# A nanobody against a Legionella C-type lysozyme inhibitor domain-containing protein

Target sequence: MKKGLAVLMVFLGFPVFAGTKTMECVLQGVSERVIFALPEKAGEMPSIDFVYPVKVSLYSLRDNNLLLMAVDSEDSSRPRLFISAQKTANQSGYDGQFMTDAGGNALQVDNGPVRCHLKQLNRPE

Starting nanobody, numbered sequentially along the chain: EVQLVESGGGLVQTGDSLRLSCAASGSIVEKNSMAWFRQAPGKQRELVARVSKYGFISYADFAKVRFTISRDTAKQTVYLQMSSLRPEDTAVYYCAVNRDEKRYWGQGTQVTVSS

Folding the sequences together gives this model.
């Protein structure tokens, strides 16, 4: 006769309202936004959701400045995303310039204005 | 470990519809970017459709009107609904996930569209 109580670790697939901060960037002329969670510790690199896997090689978010560079995860000589943006006083947004390369073998480079805003993430992890 | 298994491919006629499925292991679908790629003989593998881990959806130009990507997190499955199929859609279709700065691929499912 089985009398064991199974400890069920129920991972509820619902949103976490713990106030995770994300940066959401709209890149002019590029239909897909760039969204990433802010690292919790200084010196940590964010994870970037891009059409191709990327590795962040440079990340800095100071009070007024956002700097982000990510390279192809399989070819570190190939930049895939660059953002340099600046926040003015009394605003939550960062305005600047971007470059992306969303190509396969051949380059598909876009560049132009970018605007980024801090957001609270309410979606499940 | 990451495991992706595509199904639903086959031989169909021009104008037909077909629904591809990608069963994913574990709790992958809601936490990661999922995509469909395709590769015709002698051609580069190309993006068809992508859903980001935040739910943002994008399509290649050839797919925008005729194809729909969706996901079912309860079943850990990603779908590609294809309609108005054409012979140029003939390819092996691959499910992909971006996780931990790496791309993982399924083994692919063949779609063949005859005239």
């Amino acid at each position: 006769m089985k009398k064991g109580l199974a400890v069920l670790m129920v991972f509820l697939g619902f949103p976490v309202f713990a106030g995770t901060k994300t940066m959401e960037c709209v890149l002019q002329g590029v239909s897909e936004r760039v969204i990433f969670a802010l690292p919790e510790k200084a010196g940590e690199m964010p994870s970037i959701d891009f059409v191709y896997p990327v590795k962040v090689s440079l990340y800095s978010l100071r009070d007024n400045n956002l700097l982000l560079m990510a390279v192809d995860s399989e070819d570190s000589s190939r930049p895939r995303l660059f953002i340099s943006a600046q926040k003015t006083a009394n605003q939550s947004g960062y305005d600047g310039q971007f470059m992306t390369d969303a190509g396969g073998n051949a380059l598909q480079v876009d560049n132009g204005p970018v605007r980024c805003h801090l957001k609270q993430l309410n979606r499940p992890e | 470990e990451v495991q992706l298994v595509e199904s639903g491919g086959g031989l169909v006629q021009t104008g037909d519809s077909l629904r591809l499925s990608c069963a994913a292991s574990g709790s992958i679908v809601e936490k990661n970017s999922m995509a469909w790629f395709r590769q015709a003989p002698g051609k580069q593998r190309e993006l068809v459709a992508r859903v980001s881990k935040y739910g943002f959806i994008s399509y290649a130009d050839f797919a925008k009107v005729r194809f729909t990507i969706s996901r079912d997190t309860a079943k850990q499955t990603v779908y590609l609904q294809m309609s108005s199929l054409r012979p140029e859609d003939t390819a092996v279709y691959y499910c992909a996930v971006n996780r931990d700065e790496k791309r993982y691929w399924g083994q692919g499912t063949q779609v063949t569209v005859s005239s």

All structures and binding outcomes described here are computed predictions, not measurements.

## I57V+E101D

The I57V+E101D candidate is compared with the template, the best design so far, which is initially the starting nanobody. Its predicted binding is about the same, and the template stays. Neither Ile57 nor Val57 in CDR2 makes steady contact. In CDR3, the shorter Asp101 keeps the backbone hydrogen bond to target Ser73 but no longer rests against target Lys55. Framework Gln44 also loses its hydrogen bond to target Asn105.

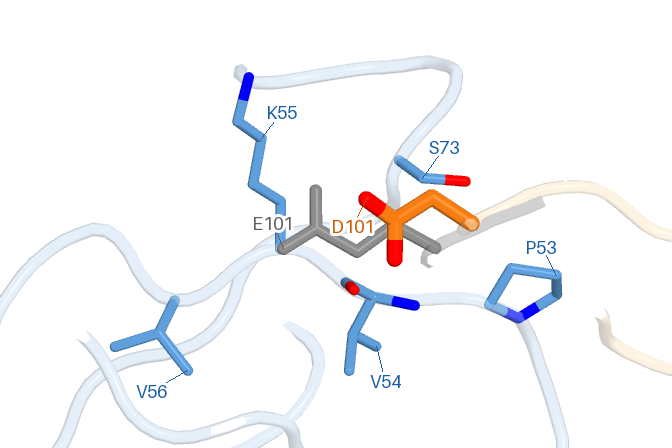
E101D near target Lys55 and Ser73, with the old side chain gray, the new one orange and target residues blue. The close-ups each come from a single predicted structure, whose polar contacts are dashed; a bond that most other predictions lack is treated as absent in the text.

## R50Y+E101R

R50Y+E101R produces looser predicted binding than the template and is set aside. Arg50 in CDR2 forms salt bridges with target Glu32 and Asp49, hydrogen-bonds to the backbone of target Phe50 and lies against target Phe50 and Val51. The candidate has no reliable binding orientation. Tyrosine cannot form those salt bridges, a plausible cause, although Arg101 also reverses a charge beside target Lys55.

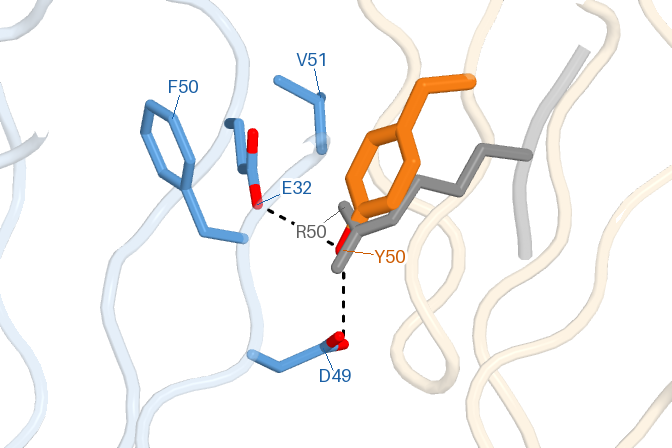
R50Y with target Glu32, Asp49, Phe50 and Val51.

## K53N+Y54F

Next to the template, the K53N+Y54F candidate is predicted to bind about equally well, so it is not adopted. In CDR2, Asn53 retains the backbone hydrogen bond from Lys53 to target Asp49 and adds packing there. Phe54 leans on target Ile35 as Tyr54 does, suggesting that the ring matters more than the hydroxyl. Binder Ser58 gains a hydrogen bond to target Glu32.

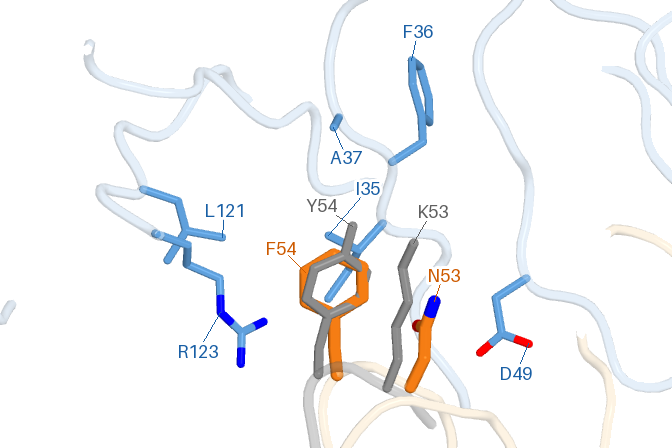
K53N+Y54F near target Ile35 and Asp49.

## F56W

The F56W candidate is assessed against the template. Its computed binding is roughly equivalent, and the template stands. Phe56 in CDR2 lies against target Glu32, whereas the larger tryptophan ring reaches target Arg33 and Ile35. Binder Ser58 again bonds to target Glu32. The site appears to accommodate either aromatic ring.

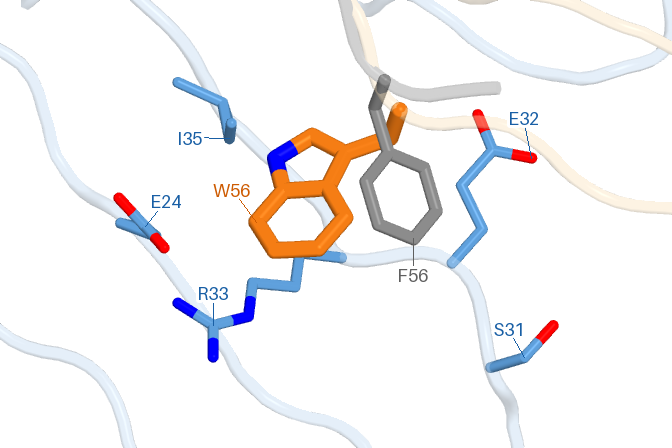
F56W beside target Glu32, Arg33 and Ile35.

## K31E+S33N

K31E+S33N gives much looser predicted binding than the template and is discarded. These CDR1 positions are peripheral: Lys31 only grazes target Glu125, and Ser33 target Asp49. Yet the candidate cannot be placed reliably on the target. Glu31 may be repelled by the acidic surface, or Asn33 may be too large; such faint contacts do not settle the matter.

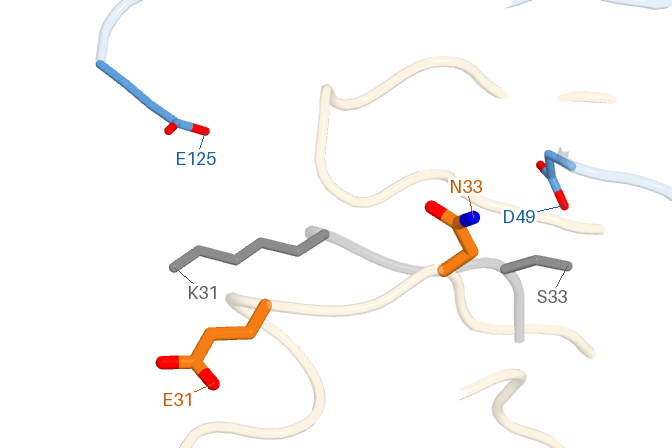
K31E+S33N with target Asp49 and Glu125.

## R50M+R103D

The R50M+R103D candidate is predicted to bind far worse than the template, which remains. No dependable complex emerges. Methionine lacks the charge that pairs Arg50 with target Glu32 and Asp49. In CDR3, Arg103 hydrogen-bonds to the backbone of target Val51 and covers target Pro53, roles for which a short, acidic aspartate is poorly equipped. Either substitution could be responsible.

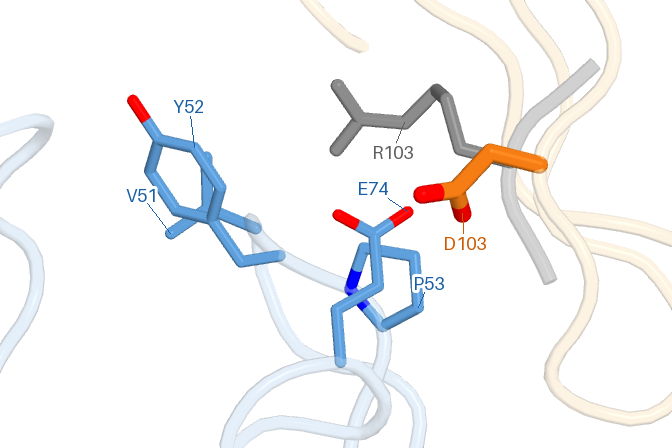
R103D near target Val51, Tyr52 and Pro53, with the candidate laid onto the template's pose.

## N98Y

The N98Y candidate is weighed against the template. Its predicted binding is far better, and it becomes the new template.

Asn98 in CDR3 hydrogen-bonds to the backbone of target Phe50 and touches target Pro53. Tyr98 merely brushes target Asp49, but the nanobody shifts position. Binder Ser33 now hydrogen-bonds to target Asp49, while framework Phe37 and Lys43 settle against target Tyr52 and Asn105, respectively. The binder gives up the Gln44 hydrogen bond to target Asn105, the packing of Arg50 on target Phe50 and the Lys53 backbone bond to target Asp49. The benefit seems to come from reseating the interface, since the tyrosine's own contact explains little.

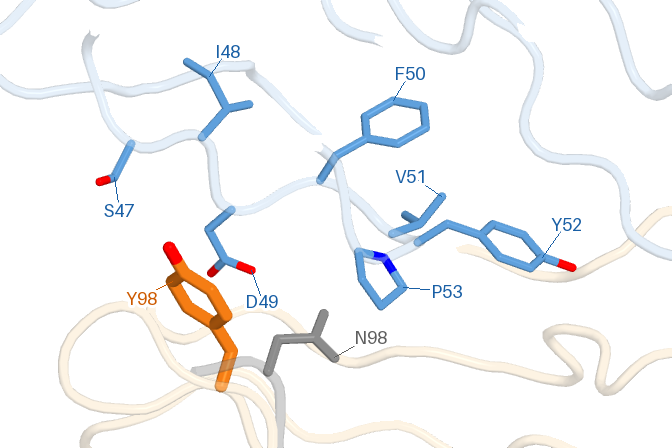
N98Y beside target Asp49, Phe50, Val51 and Pro53.

## K53R

K53R produces much looser modelled binding than the new template and is not retained. Lys53 has no steady partner here, and Arg53 only skims target Asp49. The losses lie further along CDR2: Ser52 and Ser58 part from target Glu32, and Ile57 loses its backbone hydrogen bond to target Ser31. Despite the conserved charge, the bulkier guanidinium group may disturb how the loop sits.

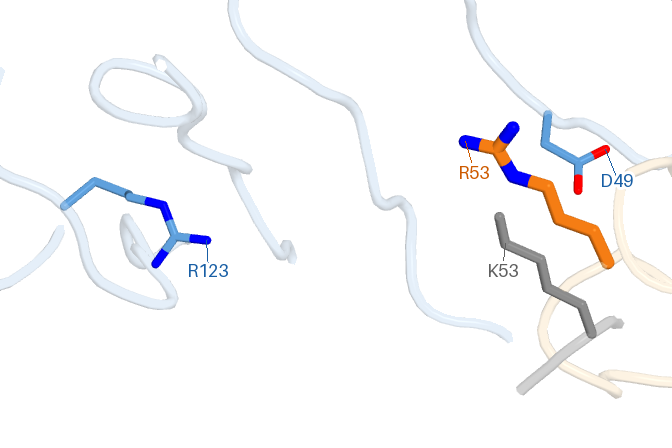
K53R with target Asp49 and Arg123.

## I57V+R103L

Next to the template, the I57V+R103L candidate is predicted to bind better, and both substitutions are carried forward. Val57 preserves the backbone hydrogen bond to target Ser31. Arg103, by now only packing against target Pro53, gives way to a leucine that does the same. A nonpolar side chain may suit the proline ring better, but the contacts at both positions are unchanged and neither substitution can be credited alone.

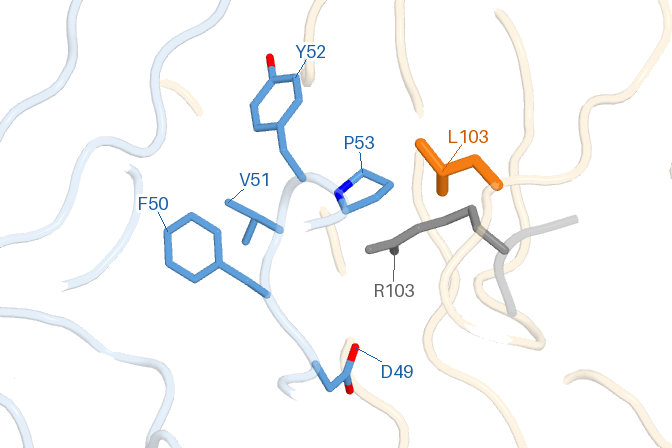
R103L near target Val51, Tyr52 and Pro53.

## K53D+Y98F

The K53D+Y98F candidate is tested against the updated template. Its computed binding is far worse, and it is dropped. In this template, Tyr98 rests on target Val51 and hydrogen-bonds to its backbone; phenylalanine, lacking the hydroxyl, keeps only the packing. Asp53 loses the faint contact of Lys53 with target Asp49, whose charge may repel it. Binder Ser33 and Arg50 also lose hydrogen bonds to that aspartate, and framework Glu46 no longer packs against target Asn105. The two substitutions' effects cannot be separated.

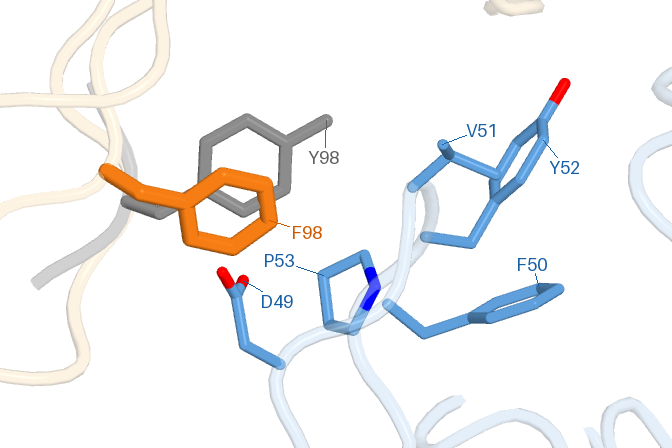
Y98F beside target Asp49, Phe50 and Val51.

## Y98R

Y98R yields looser predicted binding than the template, so tyrosine stays. Arg98 forms a salt bridge with target Asp49, packs against it and hydrogen-bonds to the backbone of target Ile48, but abandons both contacts with target Val51. The new ion pair apparently does not compensate, perhaps because binder Arg50 and Ser33 already engage that aspartate.

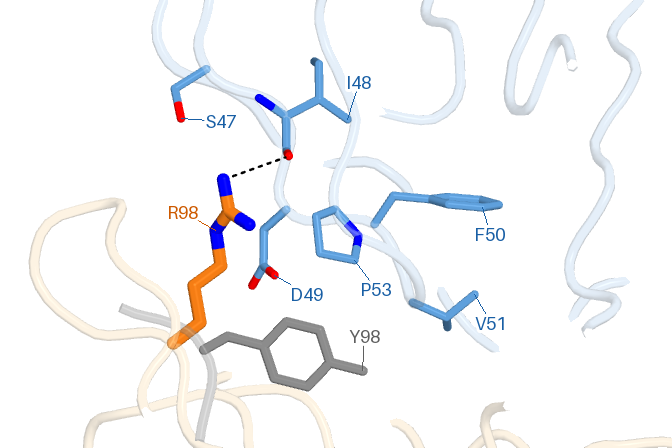
Y98R with target Ile48, Asp49 and Val51.

## S33R

Relative to the template, the S33R candidate is expected to bind far worse and is rejected. Ser33 hydrogen-bonds to target Asp49. Arginine could in principle pair with that carboxylate, yet the candidate finds no trustworthy orientation. A long side chain probably cannot fit where a serine bridges the gap.

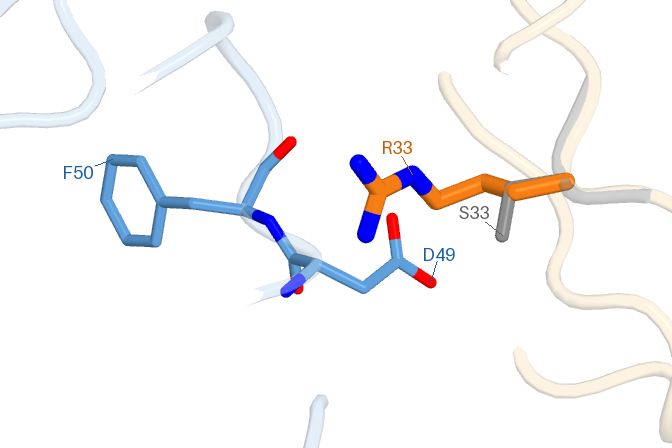
S33R near target Asp49 and Phe50, with the candidate laid onto the template's pose.

## S33T

The S33T candidate is measured up to the template by prediction. Its binding is judged far worse, and serine stays. Threonine retains a hydroxyl but makes no lasting contact, so the hydrogen bond to target Asp49 disappears. Binder Arg50 gains packing against target Glu32, while Glu46 loses its packing against target Asn105. Even one extra methyl group seems to upset the geometry, consistent with the asparagine and arginine candidates.

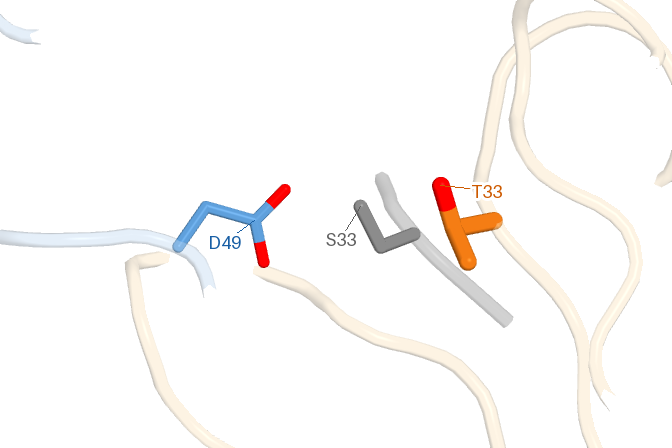
S33T beside target Asp49.

## V57T+Y98G

V57T+Y98G produces much looser predicted binding, leaving the template unchanged. Thr57 hardly reaches target Ser31, to which Val57 makes a backbone hydrogen bond. Gly98, with no side chain, loses the hold on target Val51. The nanobody shifts, and its Glu46 stops packing against target Asn105. Removing the ring may unseat the interface, though the more polar Thr57 could contribute.

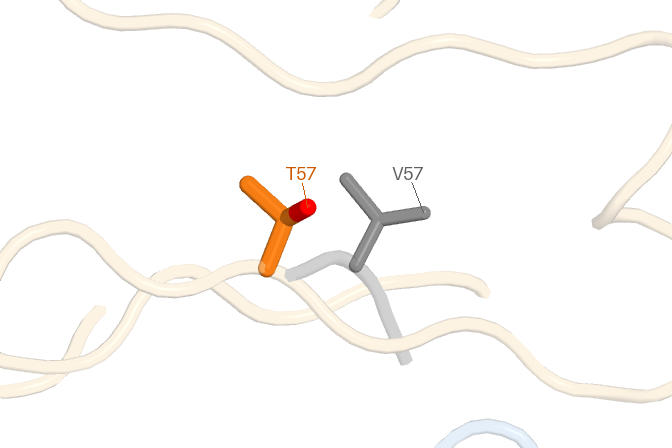
V57T, with no target residue close enough to be drawn.

## F56L

Next to the template, the F56L candidate is predicted to bind far worse and is passed over. Phe56 spreads across target Glu32 and Arg33; with leucine, the binding orientation becomes uncertain. Since tryptophan is tolerated in the starting design, the position appears to need a broad, flat aromatic face rather than hydrophobicity alone.

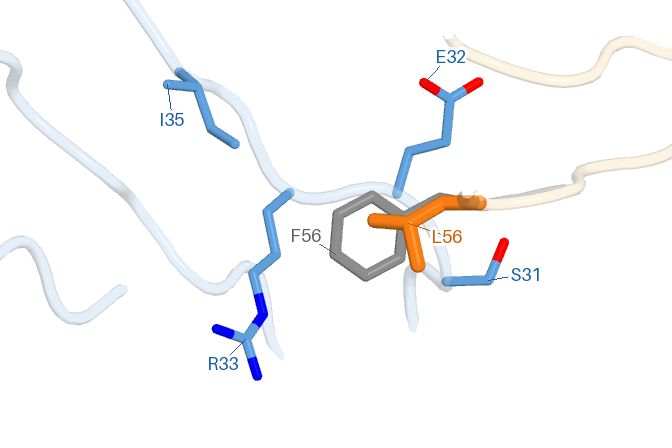
F56L near target Glu32, Arg33 and Ile35, with the candidate laid onto the template's pose.

## R50K+L103E

The R50K+L103E candidate is evaluated against the template. Its modelled binding is far worse, with no convincing complex, and it is not kept. Arg50 bridges target Glu32 and Asp49 while hydrogen-bonding to the backbones of target Asp49 and Phe50. Lysine keeps the charge, but its single amino group is unlikely to serve so many partners. Glu103 also puts a carboxylate where leucine covers target Pro53, so the cause remains ambiguous.

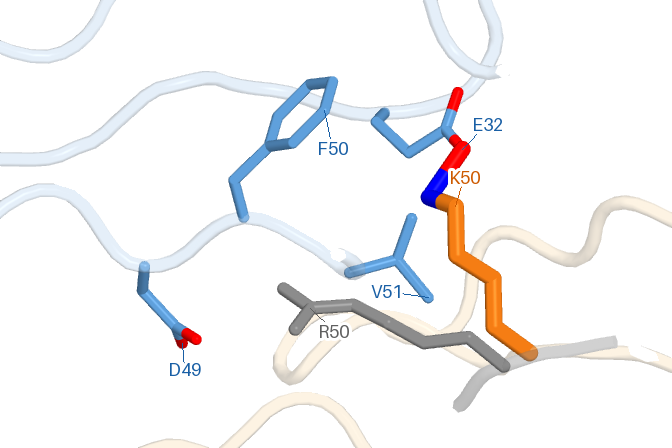
R50K with target Glu32, Asp49, Phe50 and Val51.

## R50E+S52R

R50E+S52R gives much looser computed binding than the template, which again stands. The candidate lacks a credible docking position. Glu50 would face two like charges, target Glu32 and Asp49, in place of the arginine's salt bridges. Arg52 adds a positive charge nearby in CDR2 without rescuing the complex, and may itself crowd a site where Ser52 just grazes target Glu32.

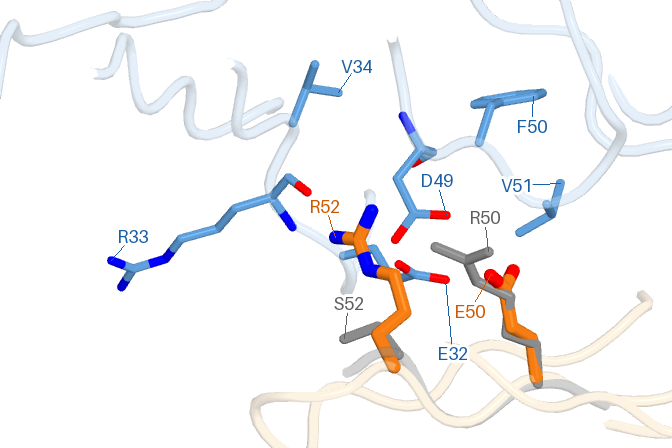
R50E+S52R near target Glu32, Arg33 and Asp49, with the candidate laid onto the template's pose.

## S58R+Y98P

Compared with the template, the S58R+Y98P candidate is predicted to bind worse and is not adopted. Ser58 touches and hydrogen-bonds to target Glu32. Arg58 loses that bond but reaches further across the target, packing against Val30, Glu32 and Val51, hydrogen-bonding to Thr100 and pairing with Asp110.

Pro98 relinquishes target Val51 and only brushes target Asp49. Binder Arg50 packs more extensively, but Glu46 loses its packing against target Asn105 and Glu101 its hydrogen bond to target Ser47. Losing the tyrosine may outweigh the arginine's additions, whose separate value is unknown.

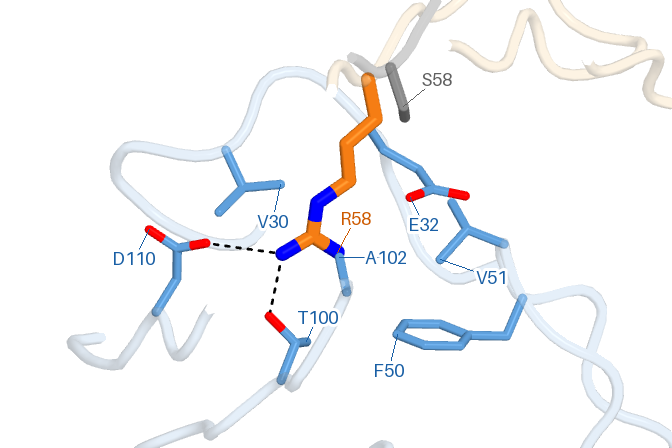
S58R with target Val30, Glu32, Val51, Thr100 and Asp110.

## The resulting design

The best design overall carries I57V+N98Y+R103L. It is predicted to bind far better than the starting nanobody, with a confidently modelled interface.

Final sequence: EVQLVESGGGLVQTGDSLRLSCAASGSIVEKNSMAWFRQAPGKQRELVARVSKYGFVSYADFAKVRFTISRDTAKQTVYLQMSSLRPEDTAVYYCAVYRDEKLYWGQGTQVTVSS

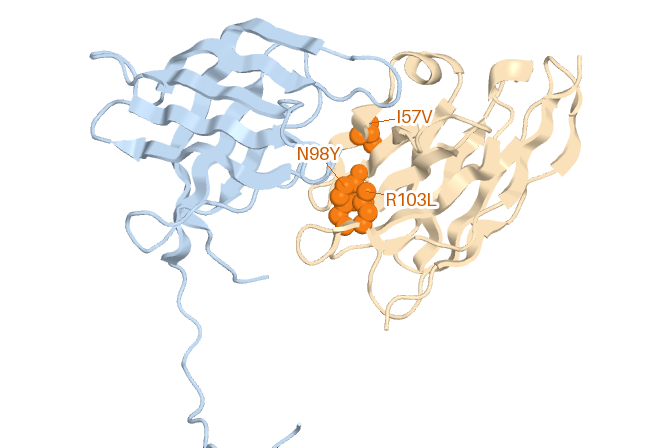
The whole final complex, with the target pale blue, the binder pale orange and the side chains that differ from the start as orange spheres.

## What the target wants from a binder

The predictions favor a binder that complements the acidic pair Glu32 and Asp49 on the target and covers its neighboring Val51, Tyr52 and Pro53. Binder Arg50 appears central, bridging both acids and bonding to the target backbone. Every candidate lacking it fares worse, although each carries a second substitution. Small serines at binder positions 33 and 58 hydrogen-bond to the same acids, and position 33 seems to allow nothing larger.

Tyrosine is favored at binder position 98, where it both packs on target Val51 and bonds to its backbone. Binder position 56 prefers an aromatic ring over target Glu32 and Arg33, and position 54 supplies another against target Ile35. Leu103 on target Pro53 and Val57, bonded through its backbone to target Ser31, are favored as a pair.

The final model also uses the nanobody framework. Phe37 and Leu47 meet target Tyr52; Lys43, Gln44 and Glu46 engage target Asn105; and Asp61 joins Tyr59 of CDR2 at target Gln108. These positions are untested by substitution.

The predictions argue against enlarging binder Ser33, removing the rings at binder positions 56 and 98, and, less directly, introducing acids at positions 31, 50, 53 or 103. Nor is positive charge a general remedy near this acidic surface: arginine alone at binder position 33, 53 or 98 weakens predicted binding.